# Redesigning a minibinder against a HicB-like antitoxin

The target was a bacterial HicB-like antitoxin of toxin-antitoxin system domain-containing protein.

Target sequence: MLPFEVHLFYSEEDEGFIATVHELAGCSAFGKTAEEALKEVEVAAKLWIQAAKKEKREIPEPIMSKKFSGKFALRMPKELHRELERESKEQGVSLNQWILFKLAYEKPIPIFKKRRAA

Starting minibinder: SMLEELIKRFNLRLIDEDEEYKTYRSELEIEGKEFIANLTVSKDNKPLAYDIRDKADKSIIFFFVGPSNKDADEIENIRKMLIRRLKRRLRQ

Structure prediction before any mutation:
């Protein structure tokens, strides 16, 4: 199956499992077991895509399969650029490495709120 | 045949056929709103999928594949399930 996001839940009313495909509107399948529902939803996804192609509808890209190059152009104030350059030299790393460190750095406590002791 | 029985039960008419599939359609009115339903079958007339769409813009509301080896009663149960779920959505 294409790497779409699948959600699975039990339906007491239908006495079985329903699998849905997050990216494909309305796409679902039923099975008496979770395994059956997952197998059937793969069929549903294929048929959904075939119908969309025939109707010339856009086929959503799987969320988990989006490709990112890891490269982009960054524009910043000249003063910030100068400061980052100076700091990177002080730290003995490239400007790129220094910027990555600052972007990836997380404080021990989340920025939005602190967790209090229970 | 199972297909002939479904055509009669659901008031289906053939709307499209290509080398792989045939599509049968009926119209539905549920809670005063209009929808279309499609039954997709293989060239040897085995049911593959059932979908319900908005009649006006054809947007897909449900696109469903149920248990394999369906008979007409199982397909009818799938249809009832989808209509029941649609009614709940409309009442919200």
């Amino acid at each position: 199956m294409l790497p779409f996001e699948v959600h699975l839940f039990y339906s007491e009313e239908d006495e079985g499992f329903i699998a849905t495909v997050h990216e494909l509107a309305g796409c679902s399948a039923f099975g008496k077991t979770a395994e059956e529902a997952l197998k059937e939803v793969e069929v549903a996804a294929k048929l959904w895509i075939q119908a969309a192609k025939k109707e010339k509808r856009e086929i959503p890209e799987p969320i988990m399969s989006k490709k990112f190059s890891g490269k982009f152009a960054l524009r910043m104030p000249k003063e910030l650029h100068r400061e980052l350059e100076r700091e990177s030299k002080e730290q003995g790393v490239s400007l790129n490495q220094w910027i990555l460190f600052k972007l990836a750095y997380e404080k021990p406590i989340p920025i939005f709120k602190k967790r209090r002791a229970a | 045949s199972m297909l002939e029985e479904l055509i009669k039960r659901f008031n289906l008419r053939l709307i499209d056929e290509d080398e792989e599939y045939k599509t049968y359609r009926s119209e539905l009115e549920i809670e005063g709103k209009e929808f279309i339903a499609n039954l997709t079958v293989s060239k040897d007339n085995k049911p593959l999928a059932y979908d319900i769409r908005d009649k006006a813009d054809k947007s897909i509301i449900f696109f469903f594949v149920g248990p394999s080896n369906k008979d007409a009663d199982e397909i009818e149960n799938i249809r009832k399930m989808l209509i029941r779920r649609l009614k709940r959505r409309l009442r919200q």

Every structure and every effect on binding described here was computed rather than measured.

## The second helix and the pairing strand

The first candidate carried R85V. In the binder's second helix, R85 had formed a salt bridge with target D14 and a hydrogen bond with target S11. Computed binding went down sharply from that of the parent, the best design so far. No reliable pose emerged, probably because a short, uncharged valine could supply neither interaction.

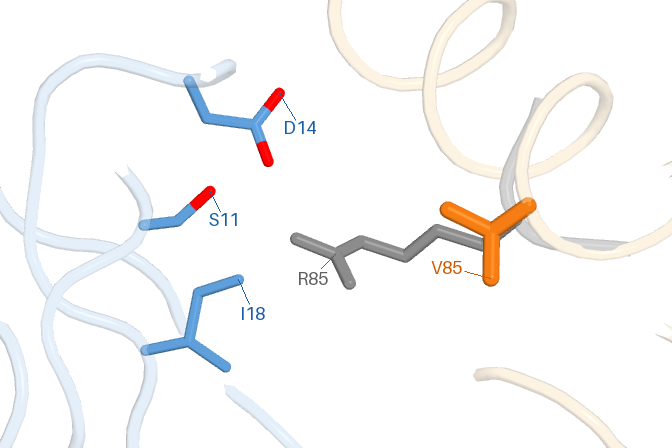
R85V overlaid on the parent's pose, with the old side chain gray, the new one orange and target S11, D14 and I18 blue. The close-ups each come from a single predicted structure, whose polar contacts are dashed; the discussion ignores those that don't recur across predictions.

Next came D57T with F62Q. The binder's loop residue D57 had no steady target contact, and F62, on the strand that paired with the target, only grazed target G26. This candidate scored below the parent. Its placement was uncertain, and those sparse contacts did not explain the loss.

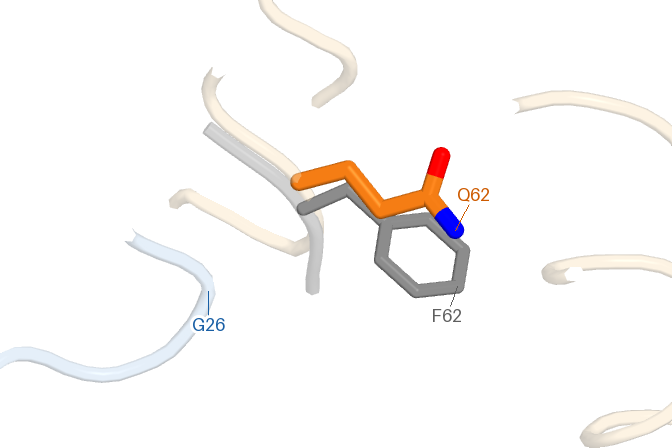
F62Q beside target G26.

F62Y added a hydroxyl to the same ring near target G26. Computed binding was essentially unchanged, and the parent stayed. Tyrosine brushed G26 just as lightly, apparently gaining nothing from its polar tip.

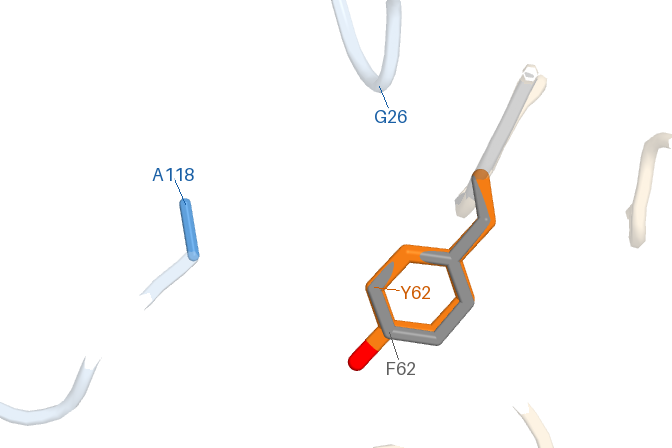
F62Y with target G26 and A118.

Further along the strand, F64I replaced a ring that lay against target S28, A29 and F30. Computed binding went down. The complex was poorly defined, perhaps because isoleucine could not cover the target's strand as a flat ring had.

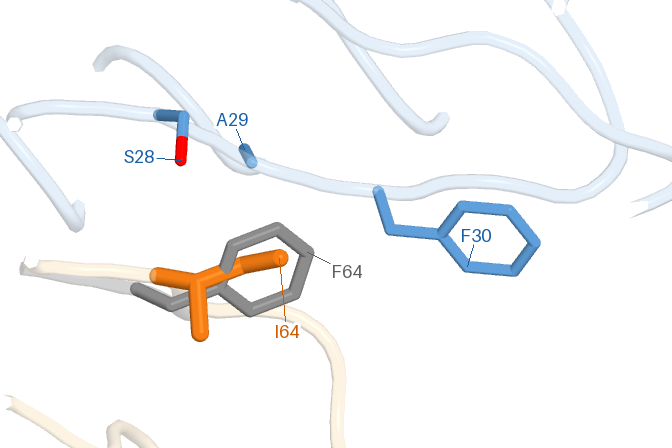
F64I facing target S28, A29 and F30.

F63H was paired with R88K. Binder F63 had made backbone hydrogen bonds with target G26 and S28 while resting against L47 and W48, and binder R88 had formed a salt bridge from the helix to target E13. The pair scored below the parent, with no dependable pose. A polar histidine may have suited the hydrophobic patch poorly, though either substitution could have been responsible.

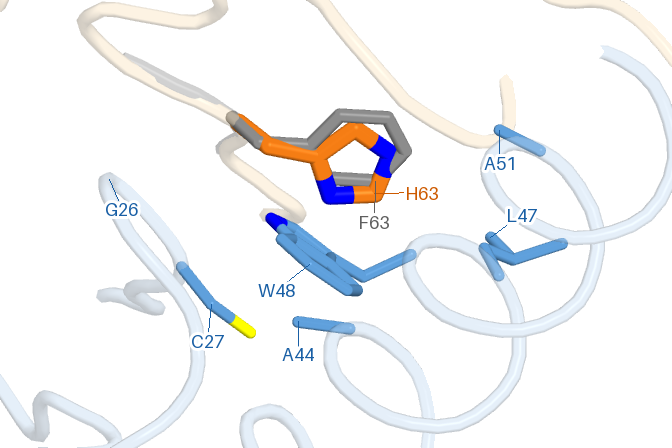
F63H near target G26, L47 and W48.

D57S and R84Y changed the unengaged loop aspartate and a helix arginine that had salt bridges to target E13 and D14. Computed binding fell, and the pose became uncertain. Losing a positive charge beside two acids was a plausible cause, but R84Y was not tested alone.

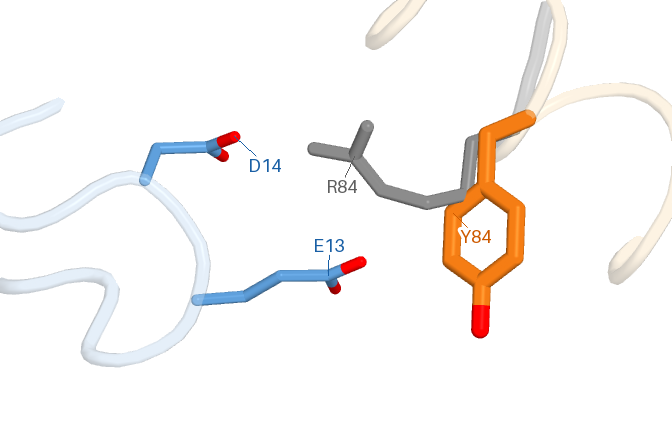
R84Y overlaid on the parent's pose, beside target E13 and D14.

## The loops and the supporting fold

In the binder's first helix, F10L changed a residue with no steady contact to the target. The candidate scored above the parent and replaced it. Leucine made no lasting contact either, so any benefit was presumably indirect, perhaps through the binder's own packing.

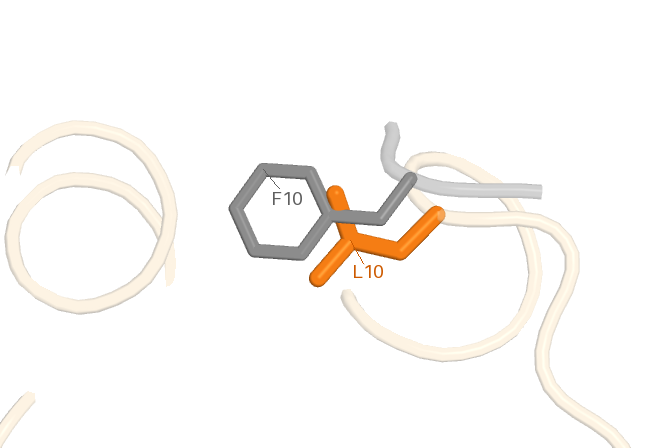
F10L, with no target residue close enough to draw.

P67I altered the loop just after the pairing strand, where proline had leaned on target F30. Computed binding went down steeply. The binder could not be placed reliably, suggesting that this parent depended on proline's rigidity or its fit against F30.

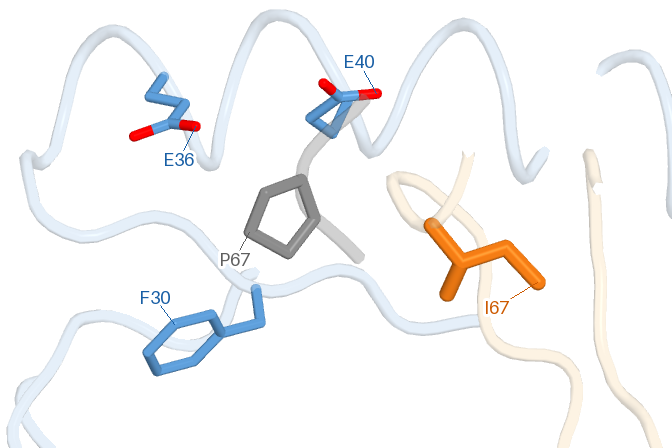
P67I overlaid on the parent's pose, near target F30, E36 and E40.

D57I came next, in a parent where binder D57 now made a backbone hydrogen bond to target R57. It scored below that parent. Isoleucine held no steady contact, although binder R85 gained a hydrogen bond to target S11. Aspartate may have better supported the loop's shape beside a positive target residue.

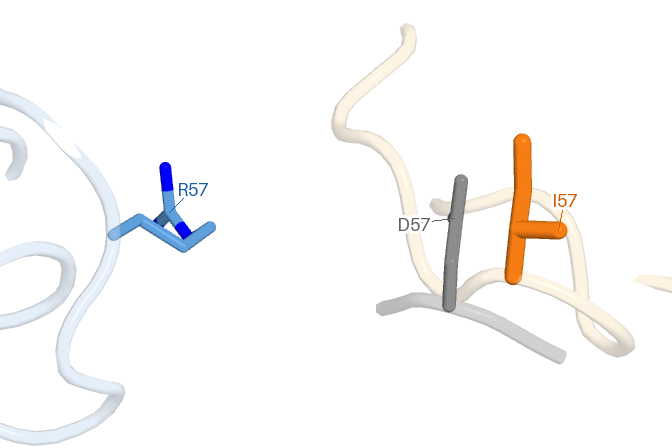
D57I beside target R57.

I60V and R84E combined a shorter loop side chain, where isoleucine had touched target W48, with a charge reversal at the arginine bridging target E13 and D14. Computed binding dropped a long way, leaving no trustworthy pose. Repulsion among the acids was a likely contributor, though valine's share was unknown.

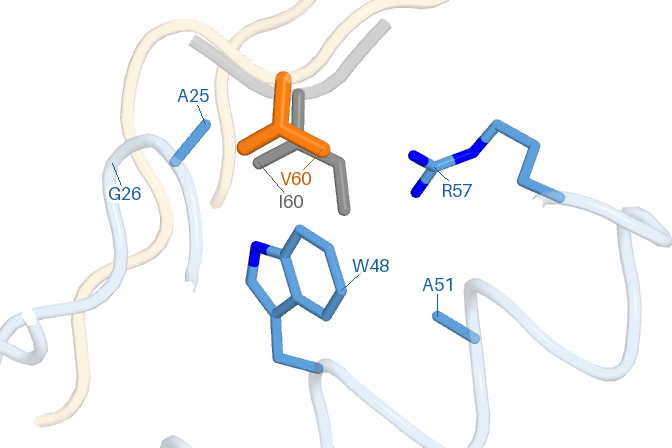
I60V near target A25, G26 and W48.

F62N and V65F both lay on the pairing strand. Binder F62 had skimmed target G26, while V65 had bonded to the backbone of target S28 and F30 and nestled against E40 and A44. The candidate scored far below the parent and had no clear pose. Phenylalanine may have been too bulky for valine's space, but its effect could not be separated from asparagine's.

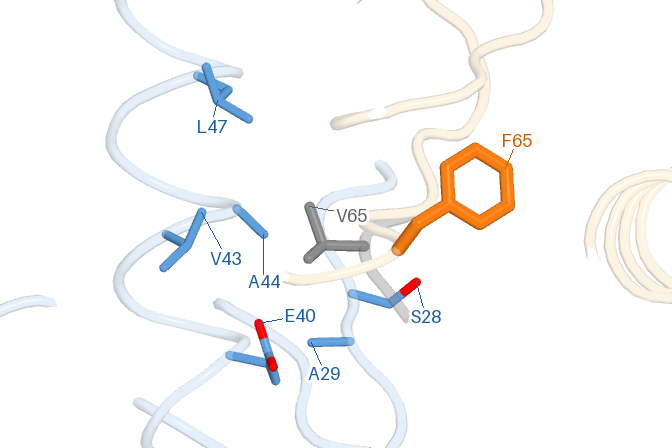
V65F overlaid on the parent's pose, near target S28, E40 and A44.

## The sheet facing the target's helix

On the binder's third strand, T40Y replaced a threonine that had no steady target contact. Computed binding went up, and this became the parent. Tyrosine lightly touched target A51 and E55, and binder Y21 gained packing against target K54. The longer reach toward this helix seemingly outweighed two lost contacts, binder D57 with target R57 and binder V65 with target E40.

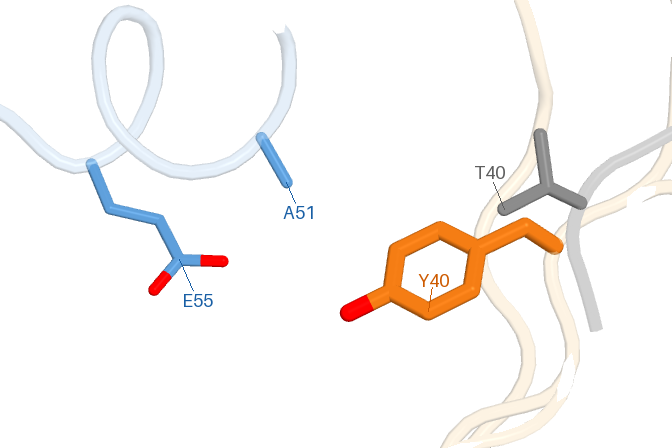
T40Y with target A51 and E55.

F63I removed the ring that sat against target L47 and W48, at a position whose backbone paired with target G26 and S28. It scored far below the parent, without a credible pose. Hydrophobicity alone was apparently insufficient, and the patch seemed to need phenylalanine's size and shape.

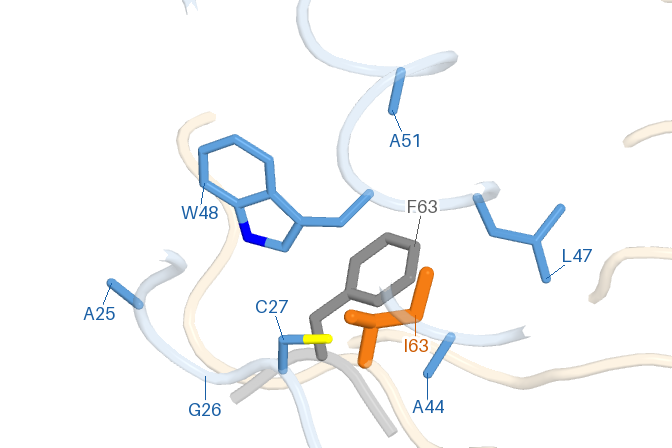
F63I among target G26, A44, L47 and W48.

I60K put a charge on the loop position that had rested against target W48. Computed binding rose, and the substitution was carried forward. Lysine made no steady contact, but the pose shifted: binder F64 took over from F63 in pairing with the backbone of target G26 and S28, and binder Y40 settled against target L47. Binder Y21 lost its contact with target K54. Removing a hydrophobic anchor may have let the strand slide by one residue into a better fit.

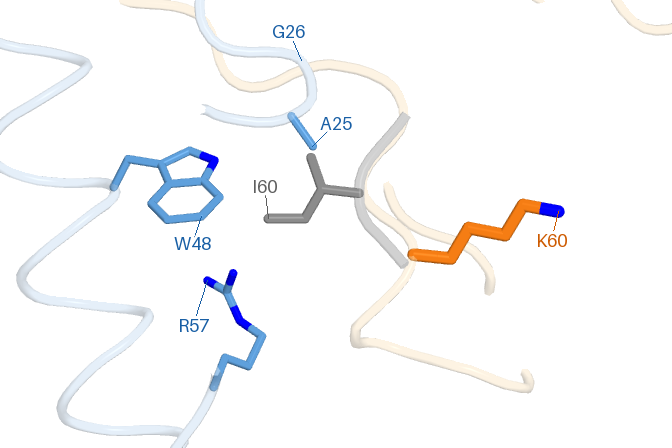
I60K near target A25, G26, W48 and R57.

D18Q and R53Q neutralized two binder charges, in a loop and on the fourth strand, that had formed salt bridges with target K54 and E55, respectively. Computed binding went down heavily. Q18 still lay against K54 and Q53 barely reached E55, while binder K70 lost its hydrogen bond to the backbone of target F30. At least one of the salt bridges probably mattered.

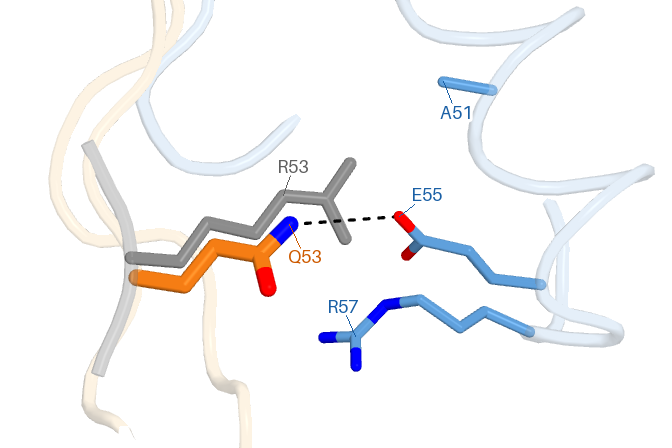
R53Q with target A51, E55 and R57.

## The pairing strand and the loop beyond it

In the shifted pose, binder F64 sat against target A44, L47 and W48, and F64Y gave it a hydroxyl. The candidate scored below the parent. Tyrosine kept the packing and backbone pairing and added a hydrogen bond to the backbone of target L47, while binder E20 and M81 gained contacts with target Q50 and F30. These gains did not explain the decline, though burying a hydroxyl may have cost more than it returned.

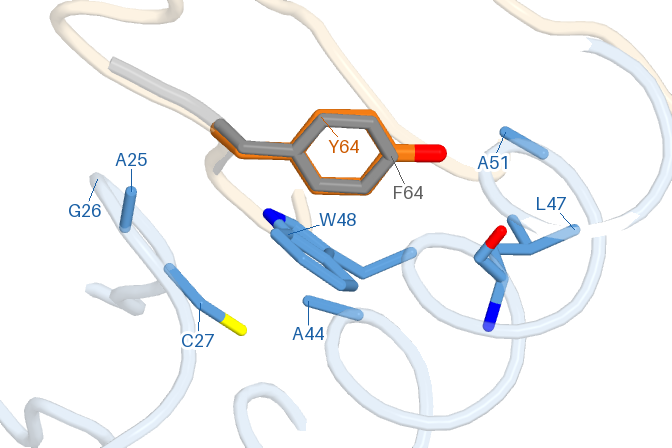
F64Y among target G26, A44, L47 and W48.

G66I added a side chain where the strand's glycine had paired with the backbone of target S28. Computed binding fell sharply. Isoleucine reached target A44 but lost that pairing. Binder S68 also lost its hydrogen bonds to target E40, and binder Y40 left target L47. Although binder I61 gained contact with target A25, the added bulk probably wedged the surfaces apart.

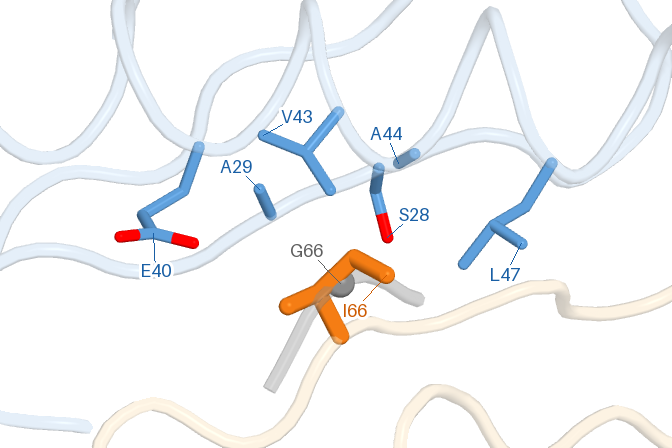
G66I near target S28, E40 and A44.

P67I was then combined with R85K. In this parent, binder P67 only grazed target E40, and binder R85 formed a salt bridge with target D14. The candidate scored far above the parent and succeeded it. I67 made a backbone hydrogen bond to E40, and K85 kept the bridge to D14. Binder N69 gained a hydrogen bond to target E36 and binder I61 met target A25, while binder R84 lost its bridge to target E13.

Unlike proline, isoleucine has a backbone NH to donate. That may have become useful once the shift had moved position 67 off target F30, which would fit the earlier loss with P67I. Neither substitution was tested alone in this parent, however, so neither could take the credit.

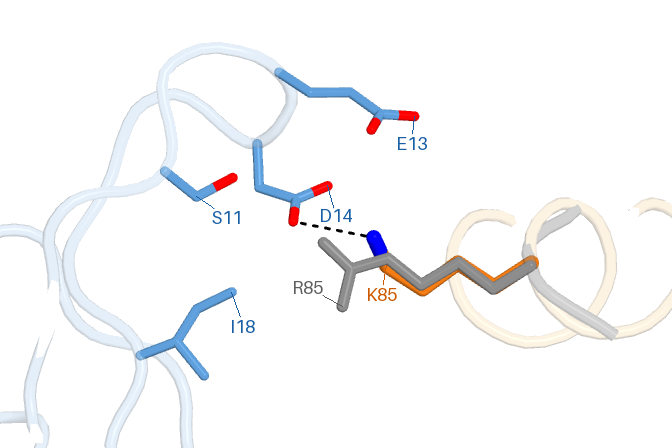
R85K with target S11, E13, D14 and I18.

R53Q and V65K changed the arginine that bridged to target E55, close to the like charge of target R57, and the valine that now lay against target F30. Computed binding went far down. Q53 only brushed E55 and R57, while K65 hydrogen-bonded to target S28 instead of covering F30. Binder R25 picked up a salt bridge to E55, but binder I67 and N69 lost their backbone bonds to target E40. The new polar contacts apparently could not repay those losses, and either substitution may have contributed.

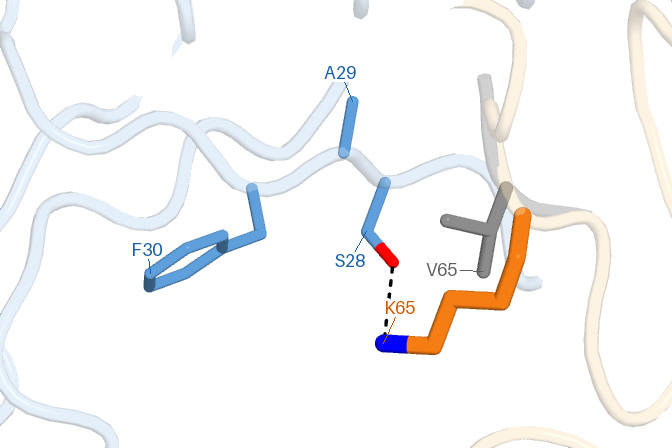
V65K beside target S28, A29 and F30.

## What the target wants from a binder

The best design carried F10L, T40Y, I60K, P67I and R85K. It scored far above the starting minibinder, with a confidently predicted interface.

Final sequence: SMLEELIKRLNLRLIDEDEEYKTYRSELEIEGKEFIANLYVSKDNKPLAYDIRDKADKSKIFFFVGISNKDADEIENIRKMLIRKLKRRLRQ

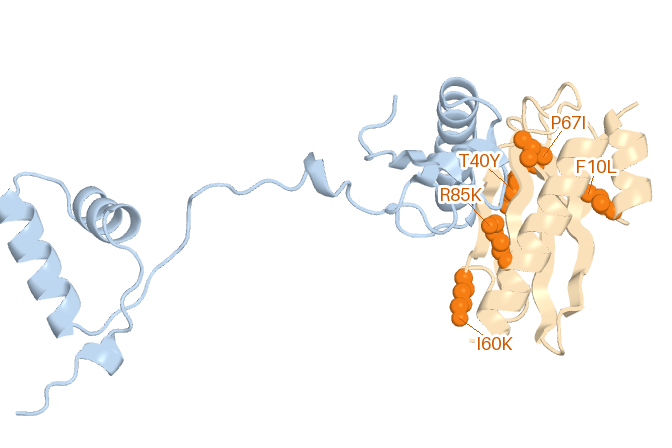
The final complex, with the target pale blue, the binder pale orange and the side chains that differ from the start as orange spheres.

The predictions favored a binder strand paired with the backbone of target G26 and S28. In the final pose, that meant phenylalanine at binder position 64 against target A44, L47 and W48, a hydrophobic valine at 65 against target F30, and glycine at 66. Binder Y21, Y40, L48 and I61 extended the cover around target L47 and W48, while binder I78, M81 and L82 gathered on F30. The loop from binder I67 to N69 supplied hydrogen bonds to target E36 and E40.

Around this core, the predictions favored complementary charges: acidic binder D16 and D18 for target K54, and basic binder R53, K85 and R88 for target E55, D14 and E13, respectively. They disfavored candidates that removed salt-bridging charges, crowded the strand where it passed target A44, or replaced the phenylalanine facing target W48. Because the strand could slide, these preferences were best read from the target surface each residue faced in the current pose.